The binder covers a long, mostly helical face of its target, a protein annotated as cingulin from Streptococcus. A strip of hydrophobic side chains runs along this face, bordered by acidic and polar residues and ending at a loop. The binder, a miniprotein of 63 residues, lays two helices against it. Nothing here has been tested in an assay: the structures and all effects on binding are a model's predictions.

Target sequence: MEKLDDLQRALRKKQLELEQLEDDYYNHSNSISEQFCELDSRRSELEALLQETYEATNYSLRQDDVINEESFHLMNQIIESFQIELDTEYDNERRNLLDLEEERKQTYVKERYAIEQTLEEIQKEKRQL

Starting binder sequence: SEERAERIIRMAEKLMEEVVEKTEEKKEKSEDDEDKEKAKKQGTILLIAILPAAAALIGFLSQ

Co-folded model of the target and the binder:
Amino acid sequence: MEKLDDLQRALRKKQLELEQLEDDYYNHSNSISEQFCELDSRRSELEALLQETYEATNYSLRQDDVINEESFHLMNQIIESFQIELDTEYDNERRNLLDLEEERKQTYVKERYAIEQTLEEIQKEKRQL
Amino acid sequence: SEERAERIIRMAEKLMEEVVEKTEEKKEKSEDDEDKEKAKKQGTILLIAILPAAAALIGFLSQ
């Protein structure tokens, strides 16, 4: 009687822990998905700014009566340098999110397995009564 | 983060130095005052392009 009550309480406790683990993982996965979307939006906004800067600079350089190819070459180098840095930083942030997603998945799998093993042991002890 | 922002600032400074160097080089090759003023104006236009681009990229890192 007293032993069965203890096992039933332990079973319920671990079942609640599993439910919390599943809820936490679901919420974390949604948060990471939102971060991917936000990262892509930030990149698009910065690329739009670089394009606008290029167009404004191109217009300003063309207002002289003599077009200077070296100045346009420098403009292209400047914009390209910033585009390369944007690509680098985007790739770094995207890799960080992918690593975070994988780390959380591995942690979740390990924790779920540990809880499931405990649930199995409790159910086995219950059946032996 | 701070190290990455410093790299972007150094890149912007290098680009500005290159613009200044090329502007002075073009001014030295120019034969009259009008051509020297055009070289200076074009250099200024290029410098003005660098600052908002650098600020925007640093802002990207902050989020």
């Amino acid at each position: 009687m007293e032993k069965l009550d203890d096992l039933q309480r332990a079973l319920r406790k671990k079942q609640l822990e599993l439910e919390q683990l599943e809820d936490d993982y679901y919420n974390h996965s949604n948060s990471i998905s939102e971060q991917f979307c936000e990262l892509d939006s930030r990149r698009s906004e910065l690329e739009a700014l670089l394009q606008e800067t290029y167009e404004a600079t191109n217009y300003s350089l063309r207002q002289d009566d003599v077009i200077n190819e070296e100045s346009f070459h420098l403009m292209n180098q400047i914009i390209e340098s910033f585009q390369i840095e944007l690509d680098t930083e985007y790739d770094n942030e995207r890799r960080n999110l992918l690593d975070l997603e994988e780390e959380r998945k591995q942690t979740y799998v390990k924790e779920r397995y540990a809880i499931e093993q405990t649930l199995e042991e409790i159910q086995k002890e219950k059946r032996q009564l | 983060s701070e190290e990455r922002a410093e790299r972007i600032i150094r890149m912007a400074e290098k680009l500005m130095e290159e613009v200044v160097e090329k502007t002075e080089e073009k001014k030295e090759k120019s034969e009259d005052d009008e051509d020297k003023e055009k070289a200076k104006k074009q250099g200024t236009i290029l410098l003005i392009a660098i600052l908002p681009a650098a600020a925007a990229l640093i802002g990207f890192l902050s989020q």

The binder's second helix follows the strip from F60, which lies among target L39, L46, L86 and Y90, to Q42, near target loop residue D64. Its first helix runs alongside, pairing arginines with target glutamates. Every candidate edits the binder and is compared with the parent, the best design so far.

The first candidate, P52I in the second helix, is predicted to stabilize the complex. Proline only grazes target L49, and isoleucine only grazes target L49 and T53, so contacts explain little. Proline lacks the backbone hydrogen that a helix needs for regular hydrogen bonding, and replacing it may let the helix settle better. This candidate becomes the parent.

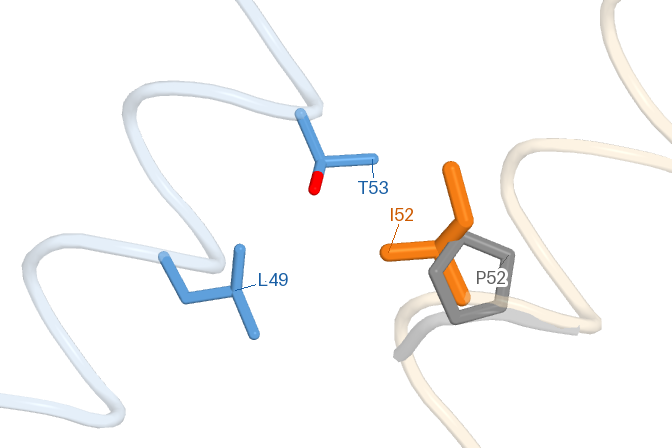
P52I beside target L49 and T53, with the old side chain in gray, the new one in orange and target residues in blue. Here and below, any dashes link polar atoms that lie close in one sampled model; some don't hold up in repeat predictions, and the text doesn't count them.

L57Q, further along that helix, is predicted to destabilize the complex severely. Leucine rests against target E85 and L86; with glutamine, the model finds no reliable arrangement of the two proteins, so the new contacts cannot be read. This parent may depend on the leucine's hydrophobic packing, and the edit is dropped.

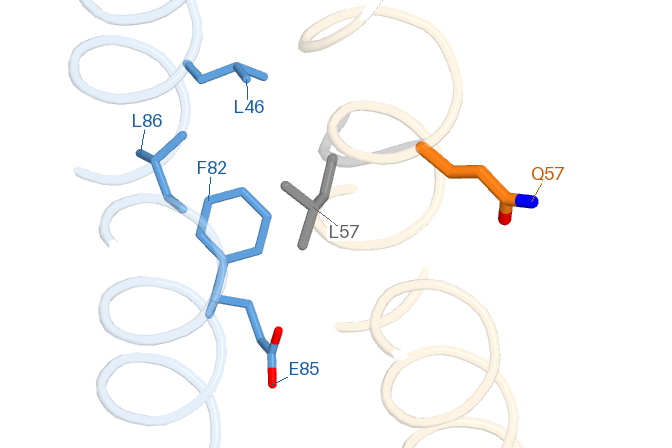
L57Q with target L46, F82, E85 and L86.

Together, L15F and E18Y in the first helix are predicted to destabilize the complex greatly. Leucine touches target I78 and F82, whereas phenylalanine meets target Q77, I78 and S81. Tyrosine keeps the glutamate's contact with target L74 but loses its hydrogen bond to target Q77. Binder R4 also loses its salt bridge to target E93. The two rings may displace the helix, though neither can be blamed individually.

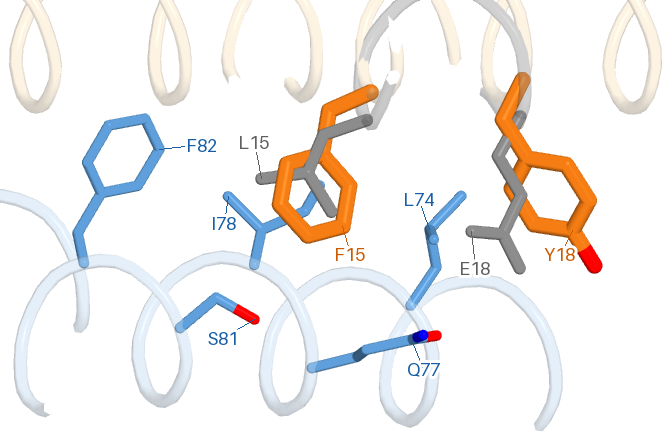
L15F and E18Y with target L74, Q77, I78, S81 and F82.

Pairing M11K with Q42F gives a predicted destabilization. In the first helix, lysine gives up methionine's contact with target F82 and forms a salt bridge to target E85. In the second, phenylalanine rests on target V66 and S71, leaving target L61 and forfeiting glutamine's hydrogen bonds to target D64, N68 and S71. Those bonds are a plausible cost, since a phenyl ring cannot replace them, but the edits are not separated.

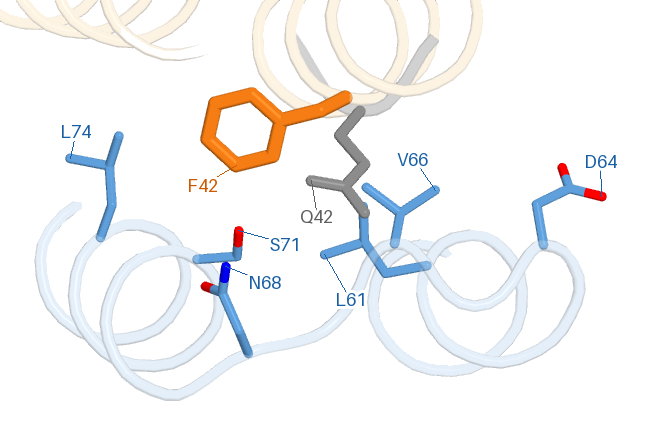
Q42F with target L61, D64, V66, N68, S71 and L74.

With M11L, predicted stability is essentially unchanged. Leucine covers target S81, F82 and E85 just as methionine does, as suits a hydrophobic side chain of similar size. The parent keeps M11.

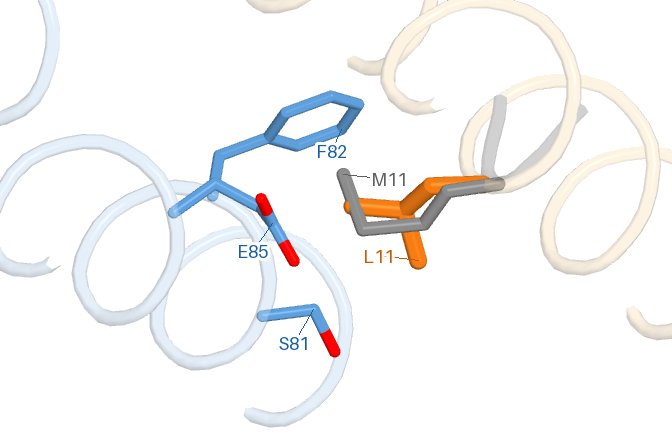
M11L with target S81, F82 and E85.

L46V and A53V, both in the second helix, are jointly predicted to destabilize the complex. The binder's leucine lies against target L74, M75 and I78, but the shorter valine only brushes the latter two. At position 53, valine adds target L50 and T53 to alanine's contact with target F82. Packing lost at one site may outweigh packing gained at the other.

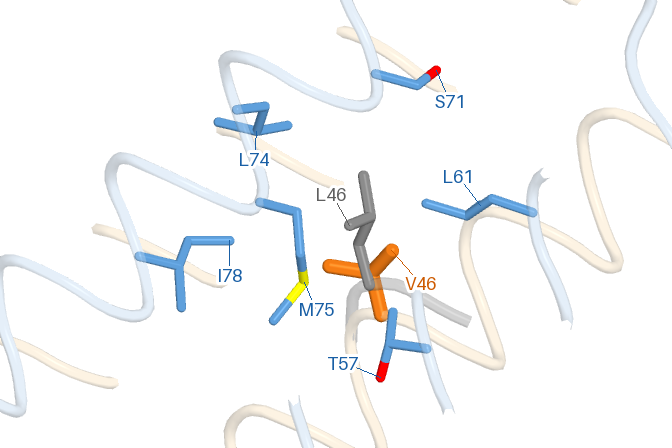
L46V with target T57, L61, S71, L74, M75 and I78.

R4I, near the start of the first helix, is predicted to destabilize the complex. Arginine forms salt bridges with target E89 and E93; isoleucine still touches target E89 but has no charge to offer. Binder F60 also loses contact with target L39 and E89. This acidic patch appears to favor a positive partner, and R4 stays.

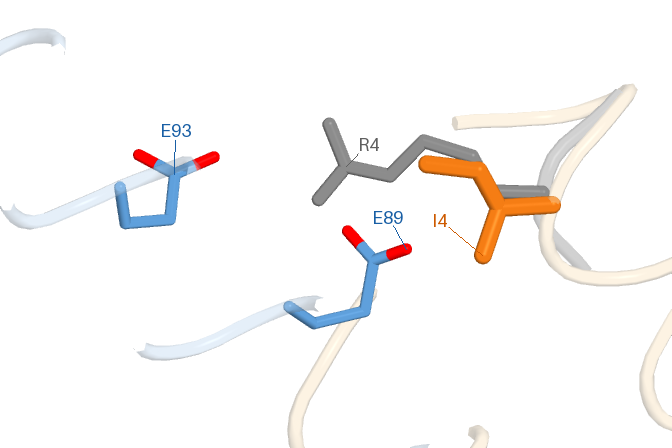
R4I with target E89 and E93.

T23I makes no appreciable difference to predicted stability. Neither threonine nor isoleucine at this first-helix position holds a lasting contact with the target, so the added hydrophobic surface has no partner there. The edit is not kept.

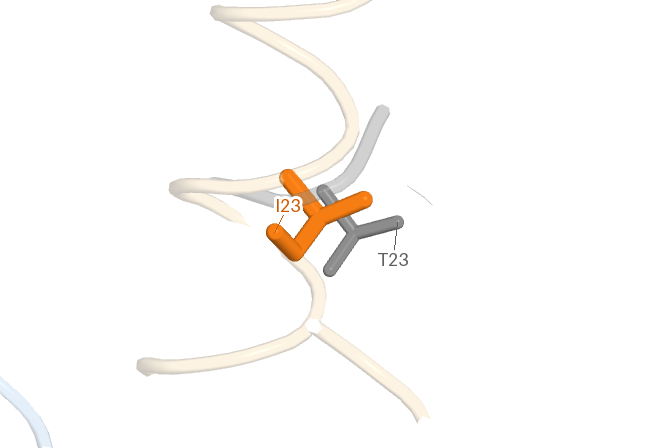
T23I, with no target residue near enough to be drawn.

The combination of K41R and A53L, in the second helix, is predicted to stabilize the complex. In the parent, lysine has no persistent target contact, whereas arginine forms a salt bridge with target D64 and a hydrogen bond to the backbone of target S60. Leucine extends beyond alanine's contact with target F82 to target L50 and T53. Valine reached the same residues in a less favorable candidate, so touching them is no guarantee. A polar anchor and fuller packing could both contribute, and the two edits enter the parent together.

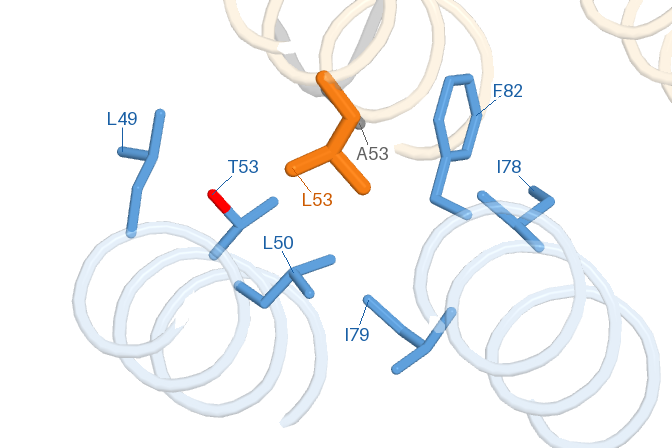
A53L with target L49, L50, T53, I78, I79 and F82.

I50T leaves the complex about as stable as predicted for the new parent. The smaller, more polar threonine retains isoleucine's contact with target F82 and lets go of target I78. That second-helix contact seems dispensable here, but nothing is gained, and I50 remains.

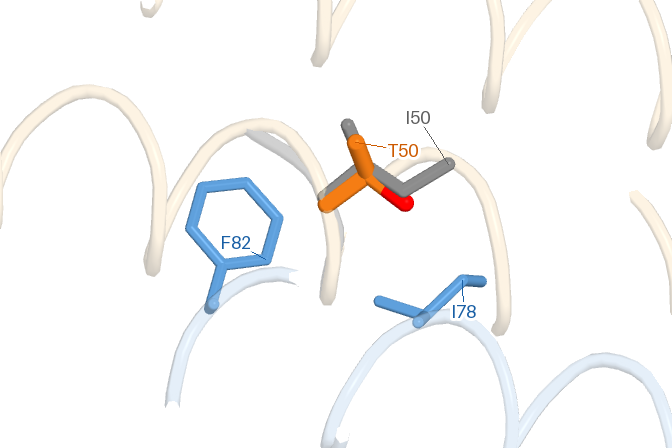
I50T with target I78 and F82.

M11V is also predicted to be neutral. Valine touches only target E85, without methionine's reach to target S81 and F82. Along with the leucine result, this suggests that close packing at position 11 contributes little. The parent is unchanged.

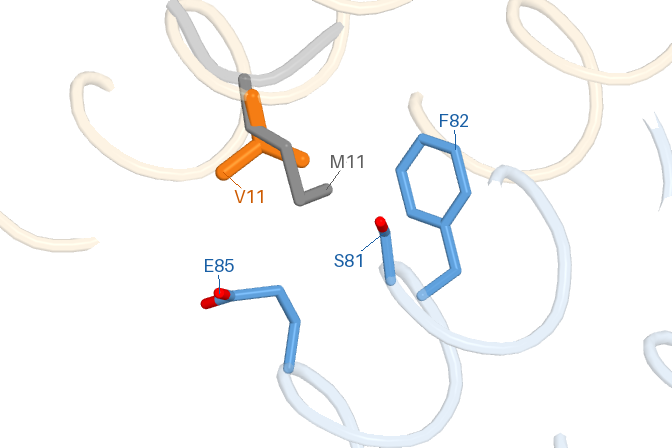
M11V with target S81, F82 and E85.

For V19Y with Q42R, the prediction is a large destabilization. In the first helix, valine lightly touches target L74 and I78, while tyrosine presses on target L74. Arginine keeps glutamine's hydrogen bond to target S71 and makes a salt bridge with target D64, but loses the hydrogen bond to target N68. Binder L15 and E18 both separate from target Q77, hinting that the added bulk shifts the first helix. Either edit could be responsible.

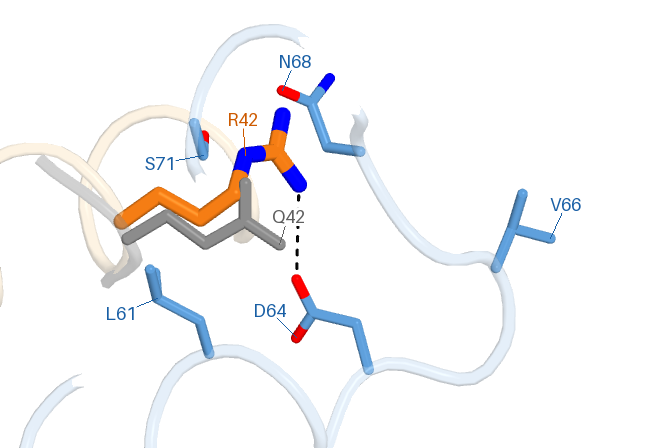
Q42R with target L61, D64, V66, N68 and S71.

A49S, in the second helix, has little predicted effect on stability. Alanine skims target T53 and T57, and serine donates or accepts a hydrogen bond with target T57. A hydroxyl must give up water to make such a bond, which may cancel the benefit. Alanine is retained.

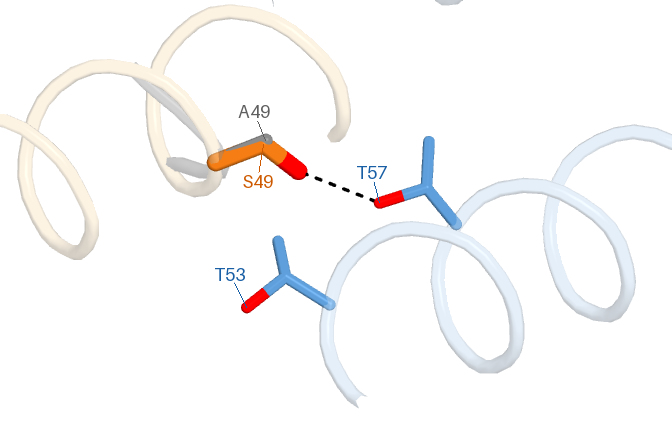
A49S with target T53 and T57.

Combining L53F with F60L is predicted to destabilize the complex. Phenylalanine at 53 keeps leucine's partners and adds target M75, I78 and I79. At 60, however, leucine touches only target E45 and L46, abandoning the ring's contacts with target L39, R42, L86, E89 and Y90 and the backbone hydrogen bond to target R42. Vacating that pocket is a likely cost, although crowding at 53 cannot be excluded.

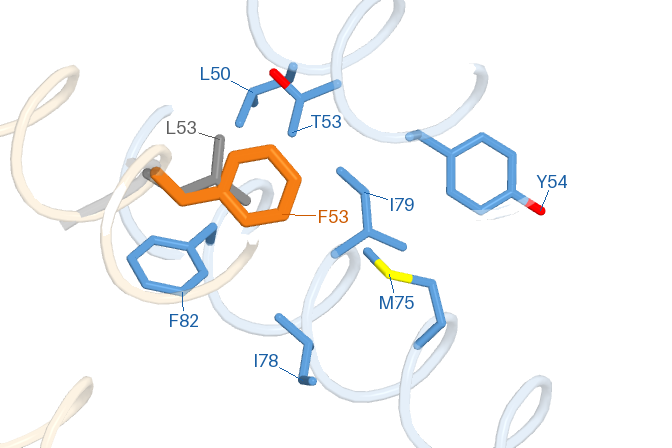
L53F with target L50, T53, Y54, M75, I78, I79 and F82.

V19A with L57Q brings no clear change in predicted stability. Alanine, like valine, barely reaches target L74, and it loses the faint contact with target I78. Glutamine stays against target E85 but leaves target L86, while binder I8 gains a contact with target E85. Neither edit is carried forward.

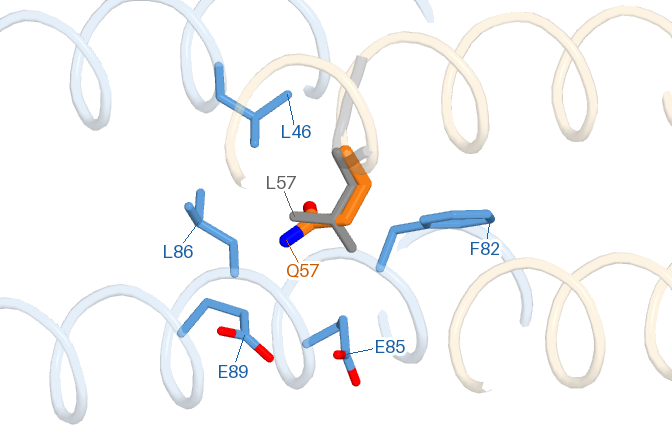
L57Q with target L46, F82, E85, L86 and E89.

L57Q alone is predicted to be neutral on this parent, again keeping target E85 and losing target L86, which implies that V19A mattered little. Yet the same edit was severely destabilizing in the earlier prediction. The parent has since acquired R41 and L53, which may hold the helix well enough to spare the leucine. L57 stays, and the lesson is that an edit's effect depends on its background.

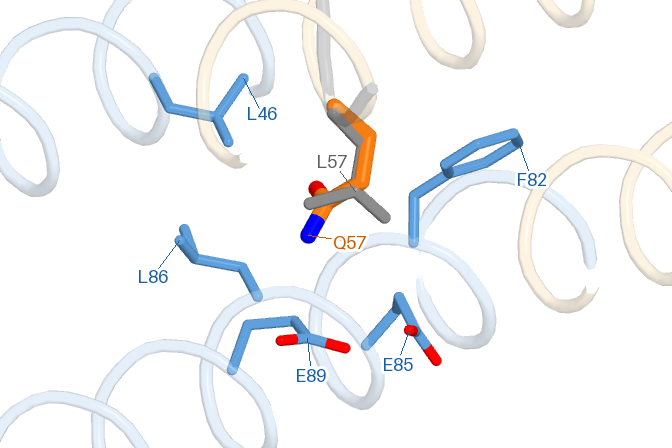
L57Q, made without V19A, with target L46, F82, E85, L86 and E89.

K38H with I50Y is predicted to destabilize the complex strongly. Lysine lies against target D64; histidine keeps that contact, adds a hydrogen bond to it and reaches target V66. Tyrosine holds target F82 but loses target I78, and binder L15 comes away from target Q77 and I78. Because threonine also loses target I78 without penalty, tyrosine's bulk is a likelier problem than that lost contact, though histidine may share the blame.

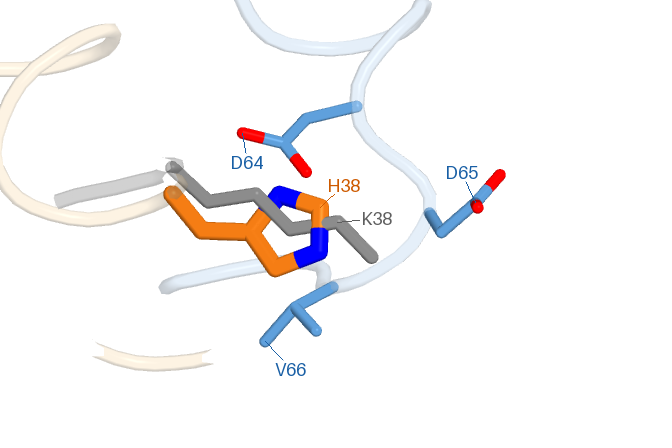
K38H with target D64, D65 and V66.

The best design overall carries P52I, K41R and A53L. Its interface is modelled with confidence, and its complex is predicted to be much more stable than the starting one.

Final binder sequence: SEERAERIIRMAEKLMEEVVEKTEEKKEKSEDDEDKEKAKRQGTILLIAILILAAALIGFLSQ

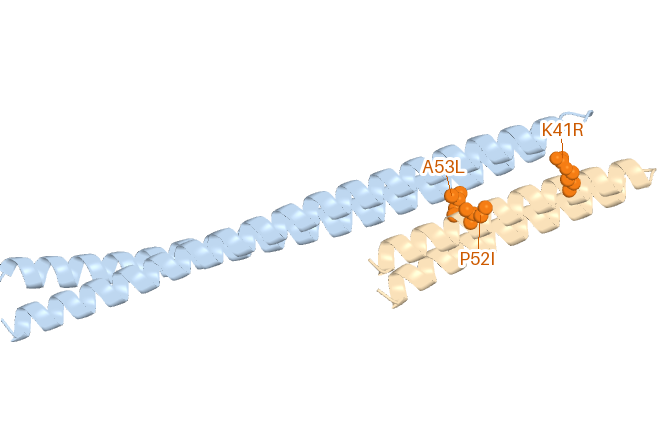
The final complex, with the target in pale blue, the binder in pale orange and side chains that differ from the start as orange spheres.

For this target, the predictions favor a hydrophobic second helix secured by polar contacts. They point to a large aromatic side chain at binder position 60, in the pocket around target L39, L86 and Y90, and to leucines at 46, against target L74, M75 and I78, and at 53, against target L50, T53 and F82. Isoleucine is preferred to proline at 52. Leucine is the safer choice at 57, although the improved parent tolerates glutamine.

At the edges, the predictions favor arginine at binder position 4, facing target E89, and arginine at 41 with glutamine at 42, facing target D64 and its neighbors. The evidence for 41, 42, 46, 53 and 60 comes from paired edits and is less certain. Positions 11, 23, 49 and 50 accept modest changes without predicted gain. The changes to avoid are removing the charge at 4, shrinking 46 or 60, and introducing aromatic rings at 15, 18, 19, 42 or 50, each of which appears only in candidates predicted to be less stable.